# Nanobody contacts with a phosphoribosyltransferase domain-containing protein

Where a helix gives way to a loop, backbone groups lose their regular hydrogen-bond partners and often turn to water. A binder that covers such a site must replace that water with well-placed polar groups while also fitting the nonpolar side chains nearby. The target here, a phosphoribosyltransferase domain-containing protein from Oscillospiraceae, poses this problem at two neighbouring helix ends. All structures and outcomes below come from a structure prediction model, and real binding may differ.

Target sequence: MMHPEWSFLADLFFPPCCPFCGKVIRHGEETCPSCADLQPKLMKKALPLKNGGAPFCYAIYVYQGRVRDAILRMKFADEPSVAPFFGRKLAQQLPTEVQPDVVTAVPMSRLHKRKRGYNQSERIARAAAAELGLPYRTLLYKAKKNRTQHRLSAVERFRNVQGVFAAKPAAKQKRILLIDDIATTGATLAECTRVLLREGAQSVLCAAVALAPEPDR

Starting nanobody: QVQLVESGGGLVQAGDSLTLSCAASGRTDTIKAMGWFRQHPGKEREFVASINRLNGKTYYADSVKGRFTISRDDVKNMVYLQMNSLKPEDTAVYYCAARRSGANTDSPSRYDYWGQGTQVTVSS

Backbone model:
């Protein structure tokens, strides 16, 4: 745990910034006053799962406005407070009946292909694990290449994430909390869940910082 | 809102045992850890013990380690402090506290909810 005097010195060089708007804030504050109205609210999104795993994902924000802007700013290495903030808020909102053994993250989100190569979901998951008092472990990785899926149509590839992910043996017999930054259709979370269960996980529960709005109403 | 109500305090002799109870009510579904602090006359609250409600892991202040045991009953939303081999220096007001984080901390400022306290007095 950092001593108070080290916190003060760190603030002189790396002042805390509001995760939503980037404005410099006082030490000990989580957000600036104008963003304080952005309170997390626990929501559930149905997942396209057919055989095991929880049929939903928890989330705490809608992916819009200042929340969307904050998630996009996680792409910048010089904004170190955003992922830890979201991880803490997600952990605080999860119901106590959610009792995982280990926290893990979706590897290489689809935004990763256009970014600097670090995984925001991992940063969120590590902060959530710390806040919950639980271990974080990397339990998933992307398969190197899936050349068989190159013969599928674009629609079929979008719907078929099979073979994209693999699980590590450490997932066996674990109750896993799986974290991503944004849940859209839930297909990535569902496939990661299926892969973890196939490796022998006892259970998988999914959470994301934000839900994208449903496209058709 | 979470309400915490302590019970079980009282006057005992050195060497005796005592069990404190804390009942949590209200929106307890997000409480990840509960613990006990104590406040000696004229001093700040000090950490005694805590338990992570997700995995049952416990933490103790050095001054009580081996003598005190924290435990829980998640069905009743209760946490307990079994205090054995009590000493006069254990005399204090004991507070139940709860937080939405499971991470260990000995800082009172990190706890979200507090009870009103129960007096424990240990005579020599």
């Amino acid at each position: 745990m950092m001593h108070p005097e080290w916190s003060f010195l760190a603030d002189l060089f790396f002042p805390p910034c509001c995760p939503f708007c980037g404005k410099v804030i006082r030490h000990g504050e989580e957000t600036c006053p104008s963003c304080a109205d952005l309170q997390p609210k626990l929501m559930k999104k149905a997942l396209p799962l057919k055989n095991g795993g929880a049929p939903f994902c928890y989330a705490i924000y809608v992916y819009q406005g200042r929340v969307r802007d904050a998630i996009l700013r996680m792409k910048f290495a010089d904004e170190p407070s955003v992922a830890p903030f979201f991880g803490r808020k997600l952990a605080q909102q999860l119901p106590t009946e959610v009792q995982p053994d280990v926290v893990t993250a979706v590897p290489m989100s689809r935004l990763h292909k256009r970014k600097r190569g670090y995984n925001q979901s991992e940063r969120i998951a590590r902060a959530a694990a710390a806040e919950l008092g639980l271990p974080y472990r990397t339990l998933l990785y992307k398969a190197k290449k899936n050349r068989t899926q190159h013969r599928l149509s674009a629609v079929e590839r979008f719907r078929n994430v099979q073979g994209v992910f693999a699980a590590k043996p450490a997932a066996k017999q674990k109750r896993i909390l799986l974290i991503d930054d944004i849940a859209t259709t839930g297909a990535t979370l569902a496939e990661c869940t299926r892969v973890l269960l196939r490796e022998g996980a006892q259970s998988v529960l999914c959470a994301a910082v934000a839900l994208a709005p449903e496209p058709d109403r | 809102q979470v309400q915490l109500v302590e019970s079980g305090g009282g006057l005992v002799q050195a060497g005796d045992s005592l069990t404190l109870s804390c009942a949590a009510s209200g929106r307890t579904d997000t409480i990840k850890a509960m613990g006990w602090f104590r406040q000696h006359p004229g001093k700040e609250r000090e950490f005694v013990a805590s338990i992570n409600r997700l995995n049952g892991k416990t933490y103790y202040a050095d001054s009580v380690k081996g003598r005190f045991t924290i435990s829980r009953d998640d069905v009743k939303n209760m946490v307990y402090l079994q205090m054995n081999s009590l000493k006069p220096e254990d005399t204090a007001v004991y507070y139940c506290a709860a937080r939405r984080s499971g991470a260990n901390t000995d800082s009172p400022s990190r706890y979200d909810y507090w009870g009103q306290g129960t007096q424990v007095t240990v005579s020599s």

Residues are numbered sequentially along each chain, not by an antibody scheme, and every mutation is in the binder. Initially, CDR1 lies against target residues A91 to T96, CDR2 spans the target's T96, Q99, L132 and L134, and CDR3 meets its Q92 and E131.

## CDR3 and CDR2 at the helix ends

The first mutant is R100->Y + S101->T, in CDR3. R100 rests against target Q92, while S101 lies against target E131 and hydrogen-bonds to its backbone. The mutant ranks far worse than the starting design. It has no reliable placement on the target; an aromatic ring or a branched side chain may crowd the loop, but neither mutation can be singled out.

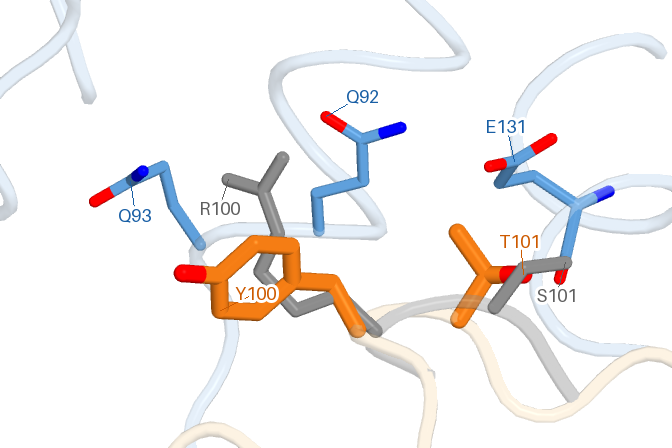
R100->Y + S101->T overlaid on the earlier pose, with old side chains in gray, new ones in orange, and target Q92, Q93 and E131 in blue. Dashes in these pictures mark polar contacts in a single prediction; the description keeps to bonds found in a majority of the models.

N52->R + N104->L replaces a CDR2 amide that hydrogen-bonds to the backbone of target L132, along with a CDR3 residue that has no lasting target contact. The pair is predicted to impair binding greatly, and no dependable complex emerges. N52->R is the likelier cause, since a long, charged arginine would struggle to reproduce a short amide's bond.

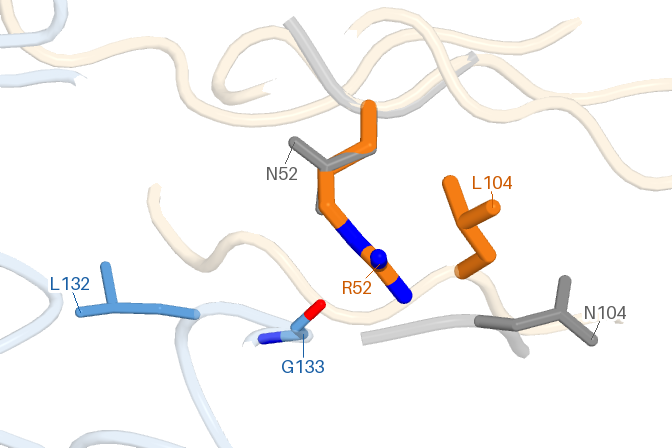
N52->R + N104->L overlaid on the earlier pose, near target L132 and G133.

## The T96 loop of the target and the middle of CDR3

In T30->I + L54->I, the CDR1 threonine being replaced only grazes target Q92, Q93, L94 and T96, whereas the CDR2 leucine sits against target T96, L132 and L134. This mutant ranks better and becomes the best design so far. I30 skims Q92 and T96, and I54 keeps both target leucines while exchanging T96 for Q99. Binder K32 loses its hydrogen bond to the backbone of target A91. Isoleucine's branching may suit the leucine patch, although either mutation could supply the gain.

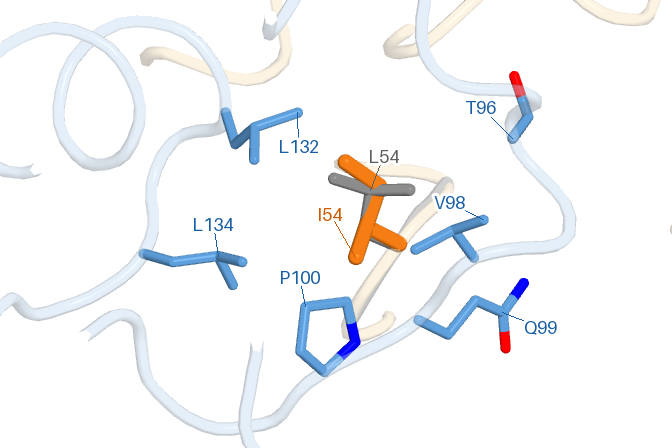
L54->I among target T96, V98, Q99, P100, L132 and L134.

D106->T removes a negative charge from a CDR3 position with no persistent target contact. The ranking is essentially unchanged, so D106 stays. Threonine also fails to engage the target, which probably explains the indifference.

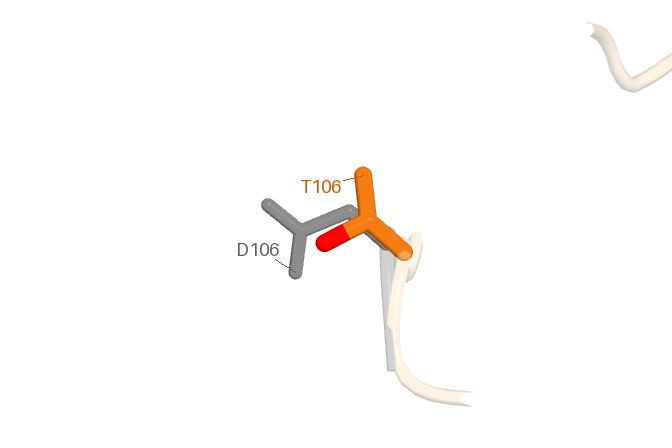
D106->T, with no target residue near enough to draw.

A103->G takes the methyl group from a CDR3 residue whose backbone hydrogen-bonds to that of target E131. It ranks worse than the best design so far. Glycine merely brushes target E131, L132 and G133, and binder S101 also loses its bond to the E131 backbone. Added flexibility plausibly loosens the turn, suggesting that even a backbone contact can depend on the side chain.

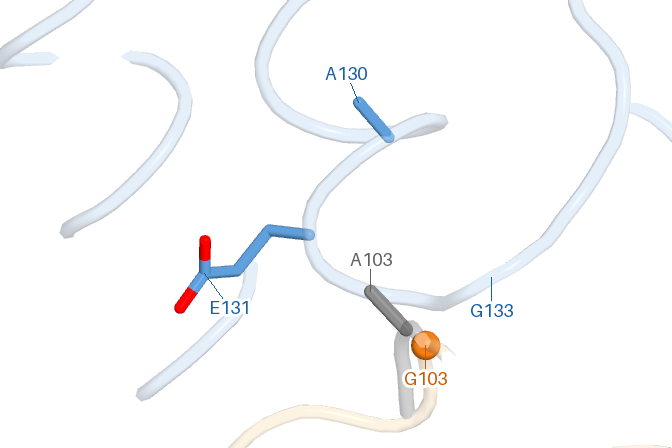
A103->G beside target A130, E131 and G133.

In CDR1, I31->L alters a residue that hydrogen-bonds through its backbone to target T96. Predicted binding stays about level, and I31 is retained. Leucine makes the same bond, which seems insensitive to side-chain shape.

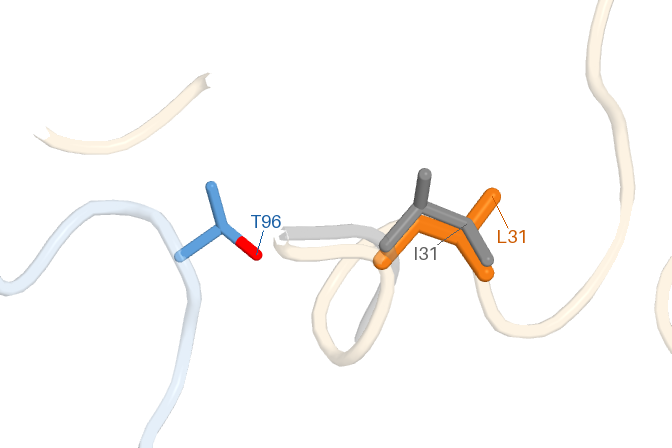
I31->L beside target T96.

## The CDR3 turn and the leucine patch

S101->R + A103->I enlarges two residues that both hydrogen-bond to the backbone of target E131. The combination ranks far worse, and the model cannot place it with confidence. The larger side chains may prevent the close approach that these bonds require.

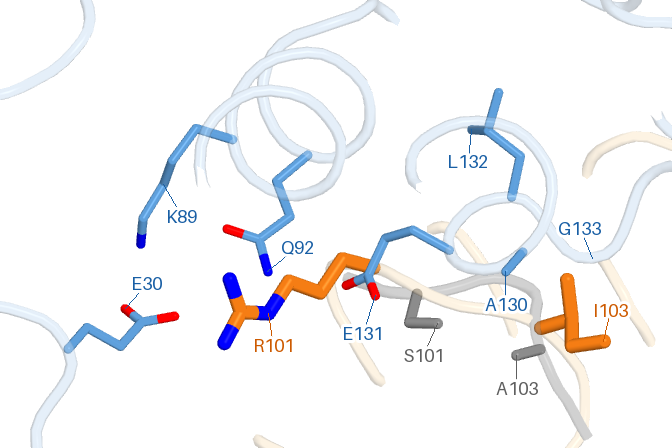
S101->R + A103->I overlaid on the earlier pose, with target residues including Q92, E131 and L132.

I54->F + S101->H puts rings where isoleucine meets target Q99, L132 and L134 and where serine meets target E131. These mutations are predicted to impair binding severely. With no trustworthy pose to inspect, crowding at either site remains only an inference.

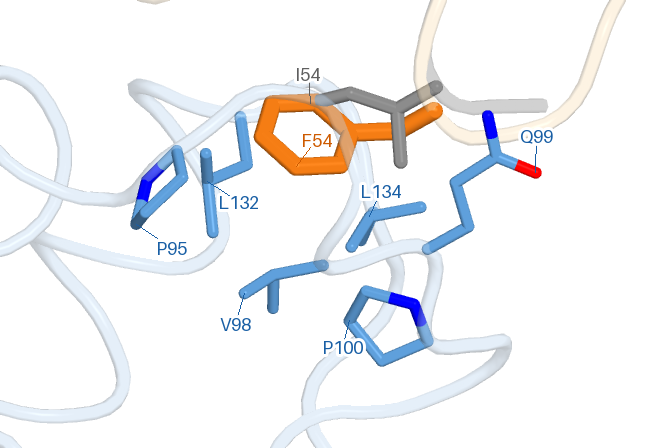
I54->F near target P95, V98, Q99, P100, L132 and L134.

S101->E changes only the serine bonded to the backbone of target E131. The mutant ranks far worse and finds no convincing position on the target. A mutation at this site is therefore enough to disrupt the modelled complex, perhaps through bulk, compounded here by repulsion between glutamates.

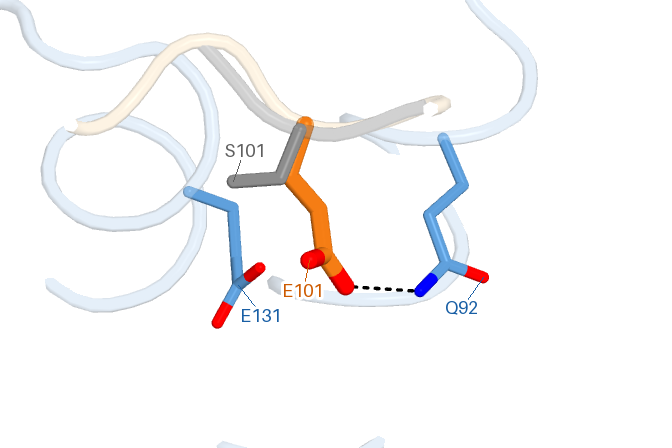
S101->E beside target Q92 and E131.

## The periphery and the target's loops

D112->E lengthens an acidic CDR3 side chain that makes no consistent contact with the target. It is predicted to improve binding and is carried forward with I30 and I54. E112 has no regular partner on the target either, so the contacts do not explain the gain.

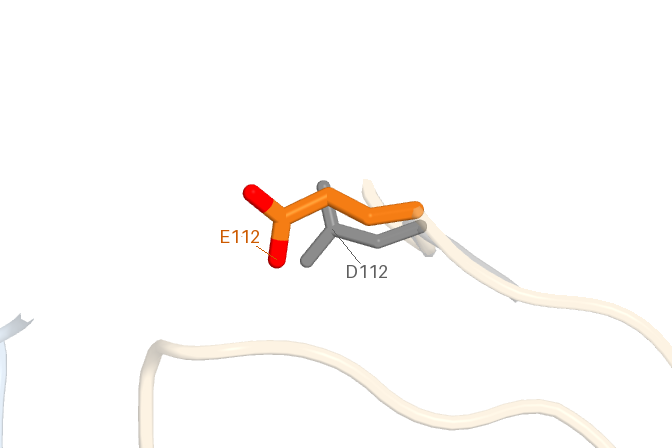
D112->E, with no target residue within drawing range.

N55->D turns a CDR2 amide resting on target L134 into a carboxylate of similar size. Against the best design so far, it ranks far worse. No reliable pose results, possibly because aspartate cannot donate a side-chain hydrogen bond and brings negative charge near a leucine and backbone carbonyls.

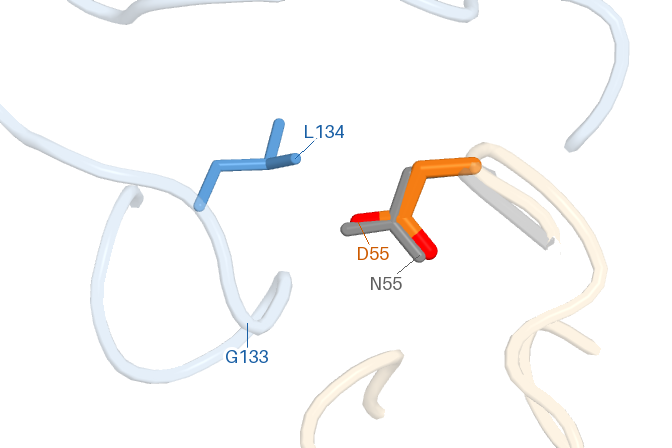
N55->D overlaid on the earlier pose, beside target G133 and L134.

I30->T + I54->L restores two starting residues. At this stage I30 lightly touches target Q92 and T96, and I54 lies against target T96, Q99 and L134. The reversal ranks worse, so the isoleucines remain. T30 grazes target Q92, Q93, L94 and T96, L54 contacts L132 in place of Q99, and binder K32 shifts its packing from T96 to L94. The isoleucine pair again appears to fit better, though its members are still not separated.

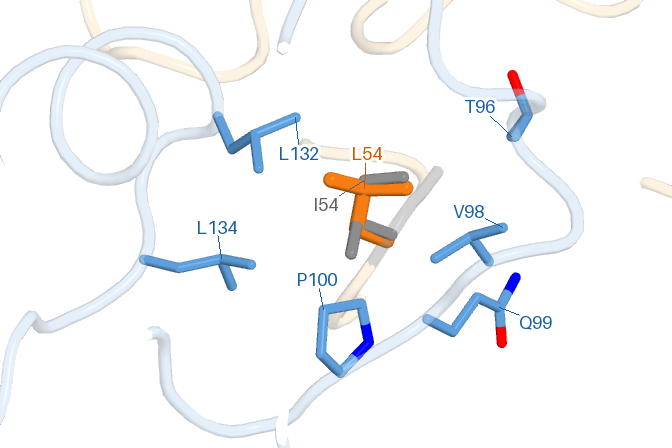
I54->L among target T96, V98, Q99, P100, L132 and L134.

I31->Q gives a polar side chain to the CDR1 residue whose backbone bonds to target T96. It makes little difference to the ranking and is not kept. The bond persists, as it does with leucine, implying that this position works mainly through its backbone.

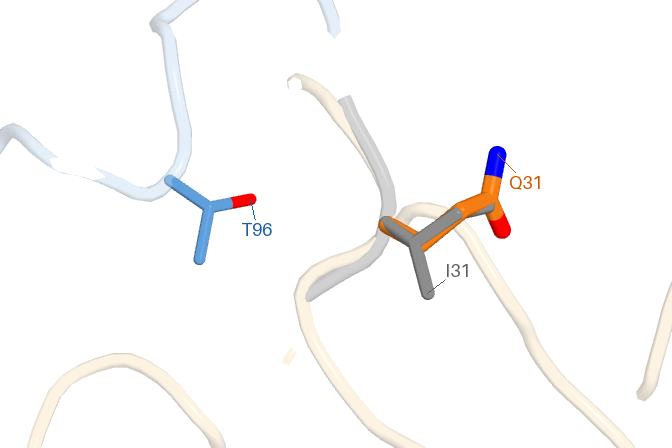
I31->Q beside target T96.

## Around target E131 and L132

S101->G removes the side chain of the serine that lies against target E131 and bonds to its backbone. The mutant ranks better and becomes the best design so far. Glycine only skims target Q92 and E131, but binder R99 now forms a salt bridge with E131. Binder K32 gains contact with target L94, I54 trades target T96 for L132, and N55 no longer rests on target L134. The freed space may let CDR3 settle into the charge pairing, consistent with the poor showing of every mutant that enlarges position 101.

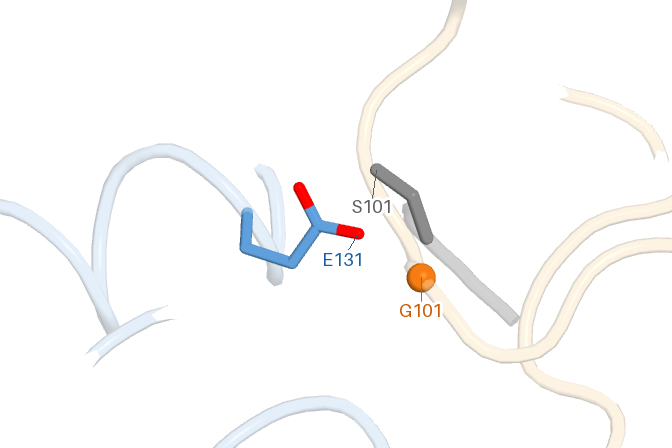
S101->G beside target E131.

R99->E + G101->Q reverses the charge paired with target E131 and enlarges the glycine that skims target Q92 and E131. The pair is predicted to impair binding sharply, leaving no credible pose. Repulsion and renewed crowding are both plausible causes.

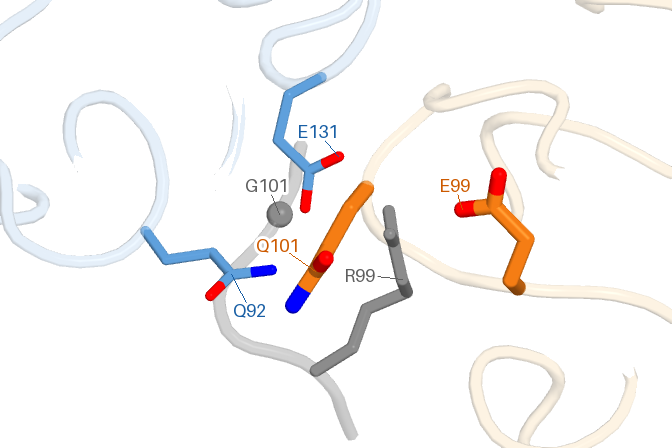
R99->E + G101->Q near target Q92 and E131.

N52->W substitutes an indole for the CDR2 amide bonded to the backbone of target L132. It ranks far worse. The nanobody adopts a different pose, with tryptophan against target A91, Q92, E131 and L132. Like arginine, it is probably too large to preserve the original bond, and its new contacts do not appear to compensate.

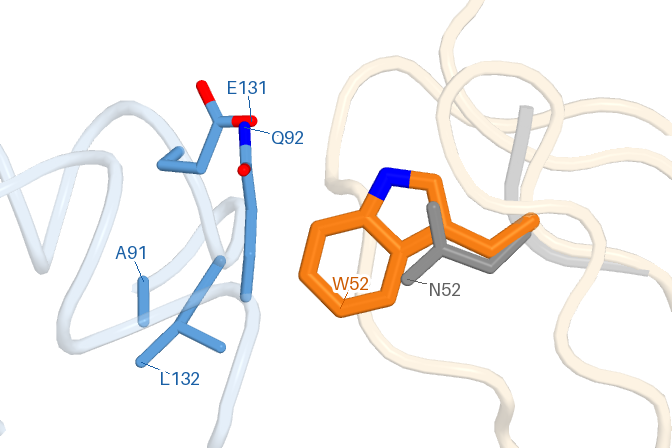
N52->W with target A91, Q92, E131 and L132, the earlier binder overlaid on the new pose.

## The interface as a whole

The best design overall carries T30->I + L54->I + S101->G + D112->E. It ranks far better than the start, and its interface is predicted with confidence.

Final sequence: QVQLVESGGGLVQAGDSLTLSCAASGRTDIIKAMGWFRQHPGKEREFVASINRINGKTYYADSVKGRFTISRDDVKNMVYLQMNSLKPEDTAVYYCAARRGGANTDSPSRYEYWGQGTQVTVSS

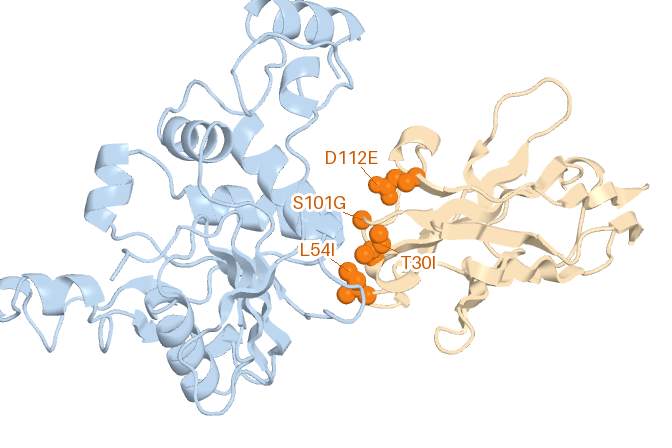
The final complex, with the target in pale blue, the binder in pale orange and side chains that differ from the start as orange spheres.

The predictions favor a binder that satisfies the target's exposed backbone. K32 donates hydrogen bonds to the backbone of target A91, Q92 and L94, and the short, neutral amides N52 and N55 reach that of target L132 and G133. The binder's own backbone meets target T96 through D29 and I31, target Q99 through R53, and target E131 through G102 and A103. Binder R99 and R110 add salt bridges to E131, while R100 rests on target Q92 despite the like charge of target K89 nearby.

Among the residues tried, the model prefers isoleucines at binder positions 30 and 54 together, glycine at 101, alanine at 103 and, for unclear reasons, glutamate at 112. Positions 31 and 106 tolerate the mutations tested. The predictions argue against bulk at 52 or 101, glycine at 103, and negative charge at 55 or facing target E131.